User: The target is NfuA, an Fe/S-biogenesis protein from the Terrabacteria group, possibly a single domain of it: MNNDIELRIKAIIDKVRPFLISDGGNLEFVKYEDNIVYVKLTGACQDCPMLDVTLKDGIEELIINEIPEVKEVKNID

The starting nanobody is: QVQLQESGGGLVQAGGSLRLSCTASGRTSDVVSMGWFRQAPGKEREFVATVRTARGITDYADSVKGRFTISRDNAKNTVYLQMNSLKPEDTAVYYCAALDVISVLLRKGFGYWGQGTQVTVSS

A model of the two together, with the target as the first chain:
């Protein structure tokens, strides 16, 4: 059950990771727990508000669109 | 590839209402926001409203707040713009637009556009 959703989440992350790497950042899956996806999102600018835009407006919206069971995506620093 | 088809434009008297629709087709799973822009003759295209596809968060231009409502039917990949209390100043071609996740990651704007639908508000 959770393993199937985790595999789907990892596939989504793998699809978008190259674009983050090309911009000097990265995106790694950490865990899926209580319908929340935890990731490690890094970029060239750690204090930049664009990191929140990337996480919430890009990655979270994409994952929830494809896997409606997901409630939220959180960054673990 | 995402294709957008608008409908619902037309002629309406000031104070009236119209509802625009935009249906997205193609690779829509990557679309993270949809919205409406408009262009009046001799003016630049301006933002009207957006809605985020998963969370449903909306944003509006100040000129339409309280009069226009954007909504989305996820099952039909369709967004709606309910336009109430229309004014002659609302006369424009209204364009549906879609923002995909890659454009967000690359800091680009809306990359997919419909053909536009004319809204004419007579006094």
């Amino acid at each position: 059950m959770n393993n199937d959703i985790e595999l789907r989440i990892k596939a989504i992350i793998d699809k978008v990771r190259p674009f983050l790497i090309s911009d000097g950042g990265n995106l790694e899956f950490v865990k899926y727990e209580d319908n929340i996806v935890y990731v490690k999102l890094t970029g060239a600018c750690q204090d930049c508000p664009m990191l929140d835009v990337t996480l919430k407006d890009g990655i979270e919206e994409l994952i929830i669109n494809e896997i409606p069971e997901v409630k939220e995506v959180k960054n673990i620093d | 590839q995402v294709q957008l088809q608008e409908s619902g434009g037309g002629l309406v008297q000031a104070g009236g209402s119209l509802r625009l629709s935009c249906t997205a087709s193609g690779r829509t799973s990557d679309v993270v926001s949809m919205g409406w822009f408009r262009q009046a003759p001799g003016k630049e295209r301006e933002f009207v409203a957006t809605v985020r596809t998963a969370r449903g968060i909306t944003d509006y231009a100040d000129s339409v707040k309280g009069r226009f409502t954007i909504s989305r039917d996820n099952a039909k990949n369709t967004v709606y713009l309910q336009m109430n209390s229309l004014k002659p100043e609302d006369t424009a071609v209204y364009y549906c637009a879609a923002l995909d996740v890659i454009s967000v990651l690359l800091r680009k704007g809306f990359g997919y556009w419909g053909q536009g639908t004319q809204v004419t508000v007579s006094s």

Where is the site?

Reply: It lies on the target's helices, spanning Lys15 to Asp23 and Met50 to Glu66. Numbering is sequential along each chain, without an antibody scheme. Every structure and binding outcome here is computed, not measured.

User: What happens with lysine in place of the nanobody's Arg52, proline in place of Ile57 and serine in place of Gly111?

Reply: The starting design has no reliable pose, so the old contacts are unknown. Predicted affinity rises, making this mutant the baseline. Lys52, in CDR2, packs against the target's Asp57 and Glu61 and forms a salt bridge with Asp57. Pro57 and Ser111 make no consistent contact.

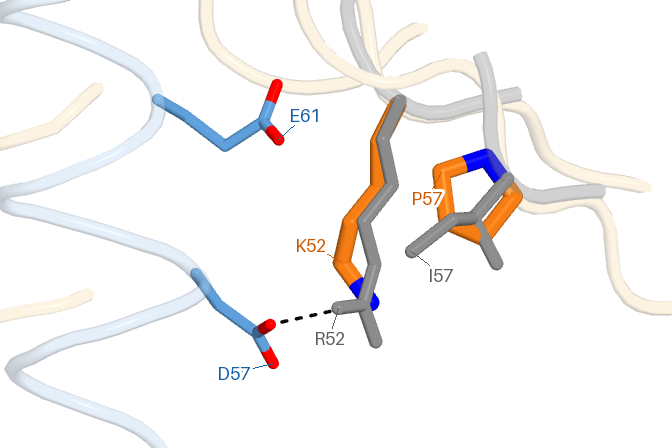
Lysine replaces Arg52 and proline replaces Ile57 near the target's Asp57 and Glu61, with old side chains gray, new ones orange and target residues blue. Here and below, any dashes link polar atoms that lie close in one sampled model; the description keeps to bonds found in a majority of the models.

User: And arginine back in place of Lys52, the partner of the target's Asp57?

Reply: That is predicted to weaken binding, and the pose becomes uncertain. Both residues are positive, so lysine's smaller tip probably fits better. The baseline keeps lysine.

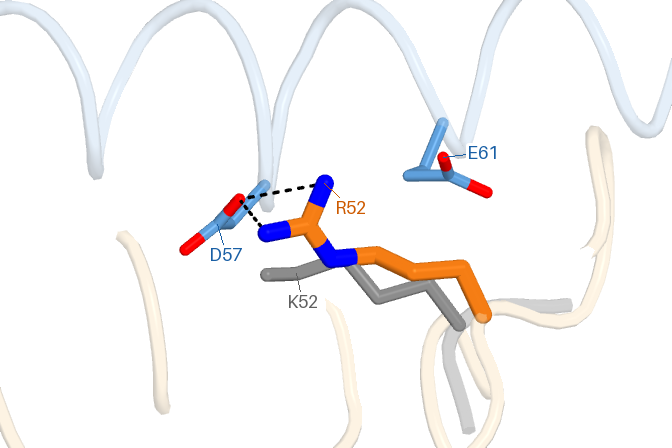
Arginine replaces Lys52, shown with the target's Asp57 and Glu61.

User: What about phenylalanine in place of Val32 and valine in place of Thr53?

Reply: Val32, in CDR1, rests on the target's Glu61, while Thr53 hydrogen-bonds to Asn65 and, through its backbone, to Glu61. Predicted affinity falls sharply, and no dependable pose emerges. The ring may crowd the interface, or the missing hydroxyl may matter.

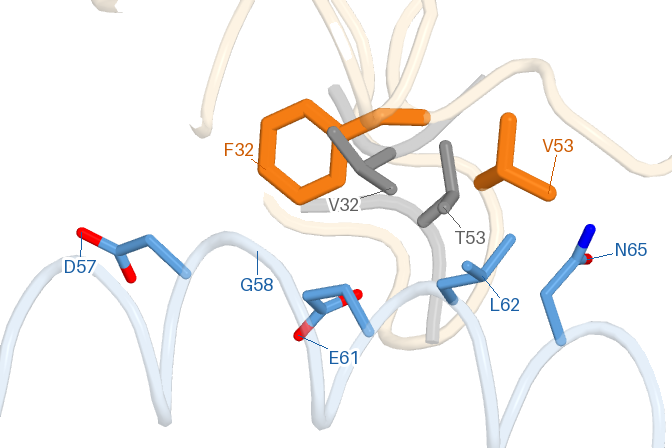
Phenylalanine replaces Val32 and valine replaces Thr53 near the target's Glu61, Leu62 and Asn65.

User: How does isoleucine fare in place of Leu105, which touches the target's Val16 from CDR3?

Reply: This mutant is expected to be a much stronger binder and becomes the baseline. Ile105 lies against the target's Phe19 and Leu20, and the nanobody's Arg107 gains a hydrogen bond to the Met50 backbone. Branching nearer the backbone may seat the loop better on this hydrophobic patch.

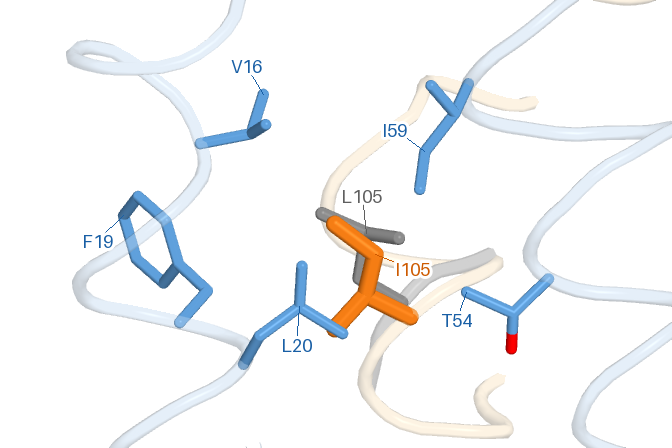
Isoleucine replaces Leu105 beside the target's Val16, Phe19 and Leu20.

User: Suppose glutamine goes in place of Asp30, leucine in place of Thr53 and isoleucine in place of Arg107?

Reply: On the target, Asp30 pairs with Lys15 but sits near the like-charged Glu66. Thr53 bonds to Asn65, and Arg107 packs against Met50, bonding to its backbone and to Thr54. The combination is predicted to be very harmful, leaving no credible pose. Lost polar contacts are a plausible cause, though no single substitution can be blamed.

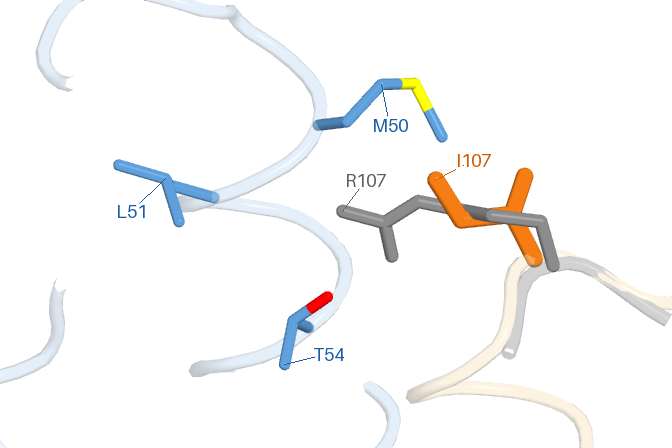
Isoleucine replaces Arg107 near the target's Met50, Leu51 and Thr54.

User: What about glutamate in place of Asp30 and serine in place of Thr53, the partners of the target's Lys15 and Asn65?

Reply: Predicted affinity is lower. Glu30 only grazes the target's Leu62, Ser53 scarcely reaches Glu61 and Asn65, and the nanobody's Val31 and Ala54 lose their backbone bonds to Asn65. Keeping the charge and the hydroxyl is apparently not enough.

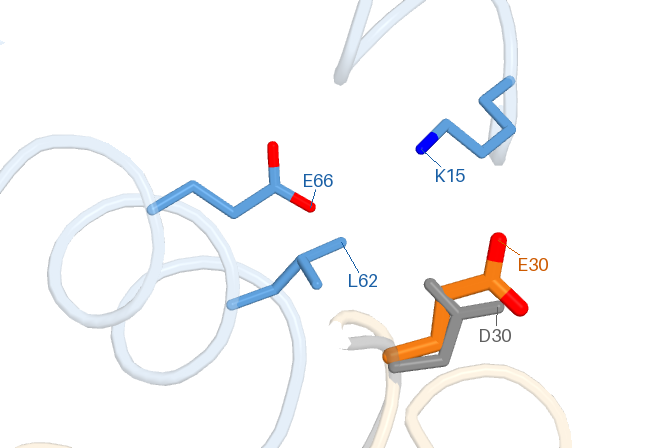
Glutamate replaces Asp30 near the target's Lys15, Leu62 and Glu66.

User: And valine in place of Ile105, against the target's Phe19 and Leu20?

Reply: It is predicted to weaken binding greatly. Valine touches both residues and the nanobody's Leu106 now packs against Phe19, but Arg107 loses its bond to the Met50 backbone. One carbon fewer may leave the patch underfilled.

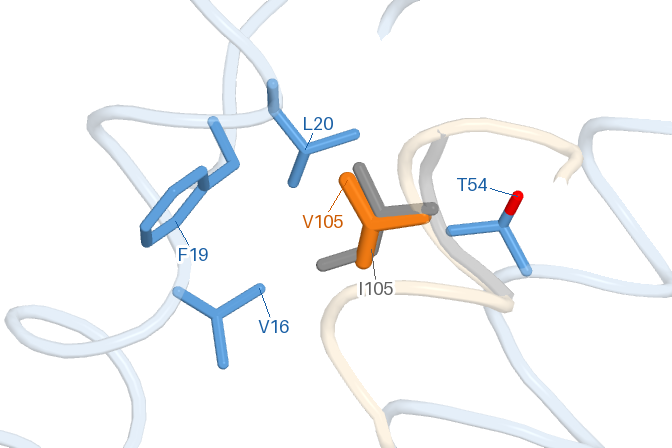
Valine replaces Ile105 beside the target's Phe19 and Leu20.

User: What does serine do in place of Val101, which contacts the target's Val16, Gly58 and Leu62?

Reply: Predicted affinity falls. Serine keeps Gly58 and Leu62 but loses Val16, while the nanobody's Leu106 picks up Phe19. A small polar group probably covers this nonpolar surface poorly.

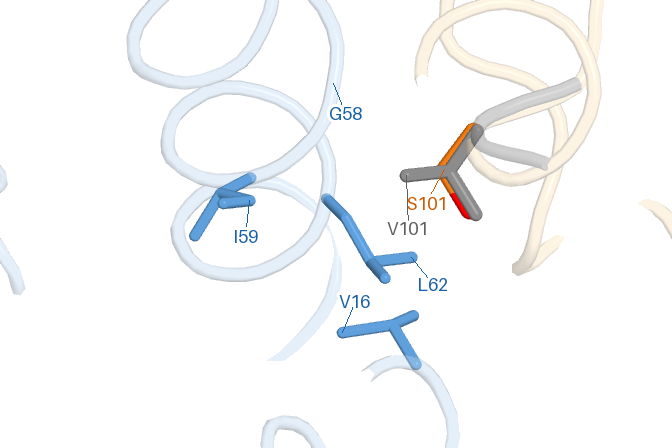
Serine replaces Val101 near the target's Val16, Gly58 and Leu62.

User: How about threonine in place of Lys52 and asparagine in place of Ile105?

Reply: Lys52 meets the target's Asp57 and Glu61, and Ile105 meets Phe19 and Leu20. The mutant is expected to be a far weaker binder, with no trustworthy pose. Removing the salt bridge or putting an amide on the hydrophobic patch could each explain that.

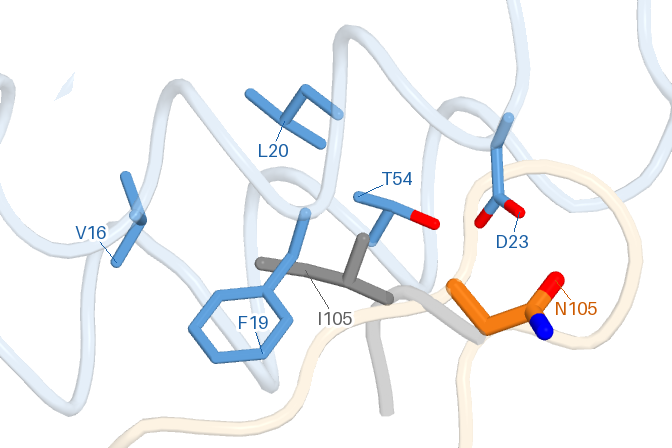
Asparagine replaces Ile105 near the target's Phe19 and Leu20.

User: What of serine in place of Arg55, glutamate in place of Ile102 and tyrosine in place of Arg107?

Reply: Arg55 touches the target's Ile64 and bonds to the Lys71 backbone, Ile102 rests on Phe19, and Arg107 holds Met50 and Thr54. Together the substitutions are predicted to be harmful. Ser55 bonds to Glu61 and Glu102 still touches Phe19, but Tyr107 only packs against Met50. The nanobody's Val31, Thr53 and Ala54 all lose their bonds to Asn65. Shifting charge toward negative may also suit this acidic site poorly.

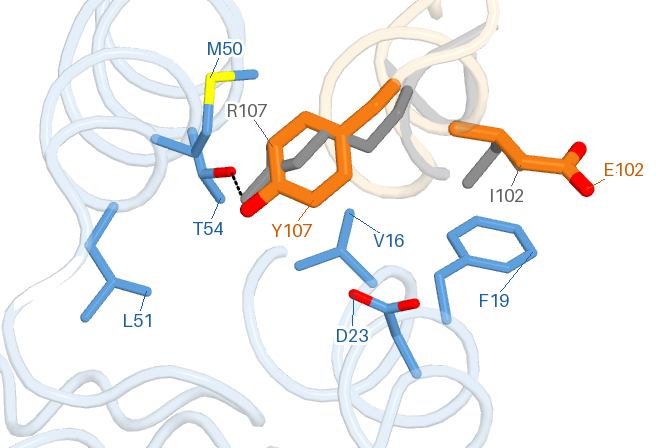
Tyrosine replaces Arg107 and glutamate replaces Ile102 near the target's Phe19, Met50 and Thr54.

User: And histidine in place of Leu106 with leucine in place of Arg107?

Reply: Leu106 just brushes the target's Phe19, Ser22 and Asp23, while Arg107 bonds to Met50 and Thr54. Predicted affinity is much lower, and the pose is unresolved. Leucine cannot make arginine's side-chain hydrogen bonds, a likely cost, though histidine may contribute.

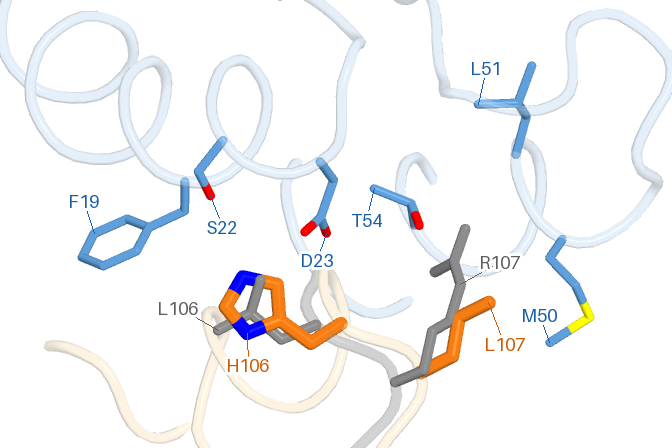
Leucine replaces Arg107 and histidine replaces Leu106 near the target's Phe19, Asp23, Met50 and Thr54.

User: What happens with tryptophan in place of Asp30 and threonine in place of Ser33?

Reply: Asp30 sits between the target's Lys15 and Glu66, and Ser33 has no stable contact. The pair is predicted to strengthen binding and joins the baseline. Trp30 spreads over Lys15, Val16 and Leu62, while Thr33 stays out of steady contact. The nanobody's Ser29 gains a backbone bond to Asn65 and packs against Glu66, although Ala54 stops packing against Asn65 and Val101 against Val16. Added nonpolar contact and relief of charge repulsion may outweigh the lost salt bridge, but tryptophan's effect is not isolated.

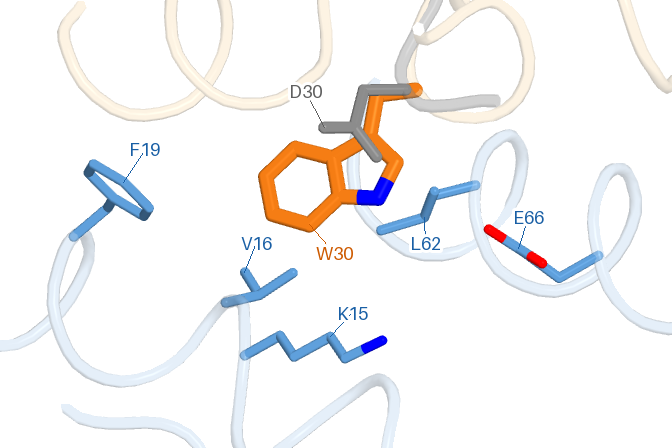
Tryptophan replaces Asp30 near the target's Lys15, Val16, Leu62 and Glu66.

User: On this baseline, what does valine do in place of Ile105, against the target's Phe19 and Leu20?

Reply: Predicted affinity falls, though less steeply than before. Valine keeps both contacts, but Ser29 loses its bond to the target's Asn65 and Trp30 leaves Val16. The smaller side chain may shift the whole nanobody.

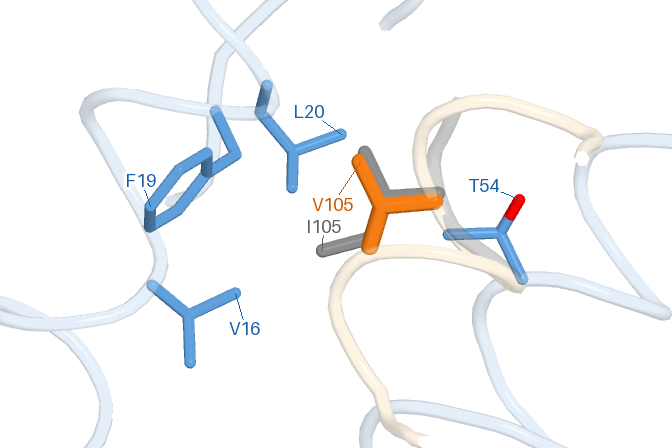
Valine replaces Ile105 near the target's Val16, Phe19 and Leu20.

User: And asparagine in place of Val101, which now touches the target's Gly58 and Leu62?

Reply: This is predicted to be very harmful. Asparagine touches the same residues and Ala54 regains its packing against the target's Asn65, but Ser29 loses Asn65 and Glu66, and Arg55 stops packing against Glu60. As with serine, a polar group seems ill suited here.

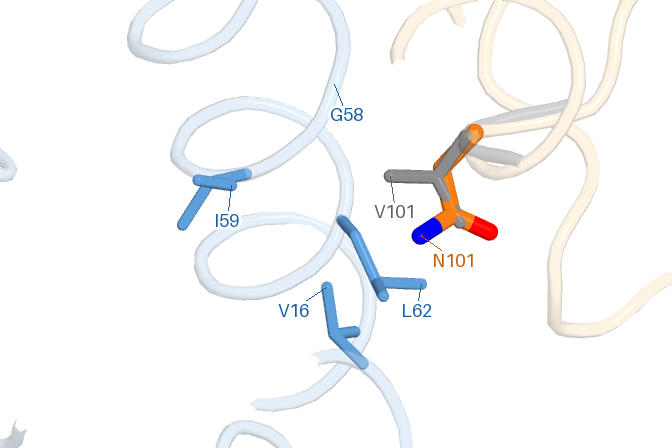
Asparagine replaces Val101 beside the target's Gly58 and Leu62.

User: What about asparagine in place of Val32, which rests on the target's Glu61 and Leu62?

Reply: A much weaker binder is expected. Asn32 bonds to the target's Asp57 backbone, but the packing disappears, along with the bonds from Val31 to Asn65 and from Thr53 to Glu61 and Asn65. Valine probably positions those neighbors.

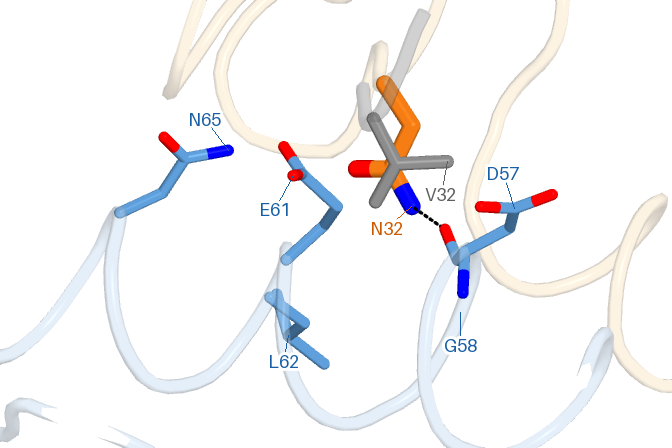
Asparagine replaces Val32 near the target's Asp57, Glu61, Leu62 and Asn65.

User: How does valine in place of Ile105 fare with glutamate in place of Leu106?

Reply: Ile105 covers the target's Phe19 and Leu20, and Leu106 skims Phe19, Ser22 and Asp23. Predicted affinity is lower. Val105 keeps both partners and Glu106 hardly touches Phe19, while Ser29 stops packing against Glu66 and Trp30 against Val16. Valine alone gives a similar predicted loss, so glutamate has no clear effect.

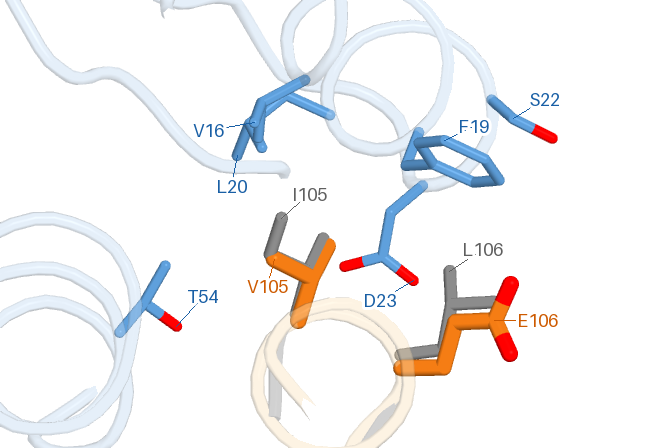
Valine replaces Ile105 and glutamate replaces Leu106 near the target's Phe19, Leu20 and Asp23.

User: Which design comes out best overall?

Reply: It carries Trp30, Thr33, Lys52, Pro57, Ile105 and Ser111. Its modelled interface is confident, and its predicted affinity is far above the start's. Its sequence is: QVQLQESGGGLVQAGGSLRLSCTASGRTSWVVTMGWFRQAPGKEREFVATVKTARGPTDYADSVKGRFTISRDNAKNTVYLQMNSLKPEDTAVYYCAALDVISVILRKGFSYWGQGTQVTVSS

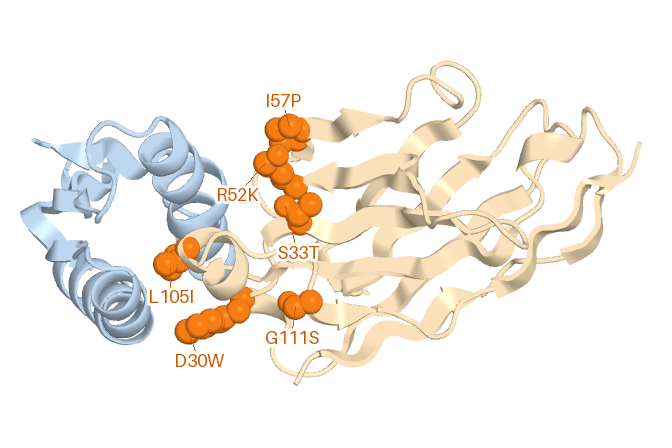
The whole final complex, with the target pale blue, the nanobody pale orange and side chains that differ from the start as orange spheres.

User: What does this target want from a binder?

Reply: The predictions favor closely fitted hydrophobic side chains. Isoleucine at binder position 105 suits the target's Phe19 and Leu20 better than leucine or valine. Valines at 101 and 32 suit the surface around Leu62. Ile102 on Phe19, Val104 on Val53 and Gly58, and Trp30 on Lys15, Val16 and Leu62 extend that cover.

Around it, they favor precise polar partners: the binder's Lys52 for the target's Asp57, Arg55 for Glu60, and Arg107 for Thr54 and the Met50 backbone. Thr53 and the backbones of Ser29, Val31 and Ala54 hydrogen-bond to the target's Asn65.

They disfavor arginine at 52, valine at 105 and the polar residues tried at 32 and 101. Replacing Thr53 or Arg107 also looks risky, though that evidence comes only from combined substitutions.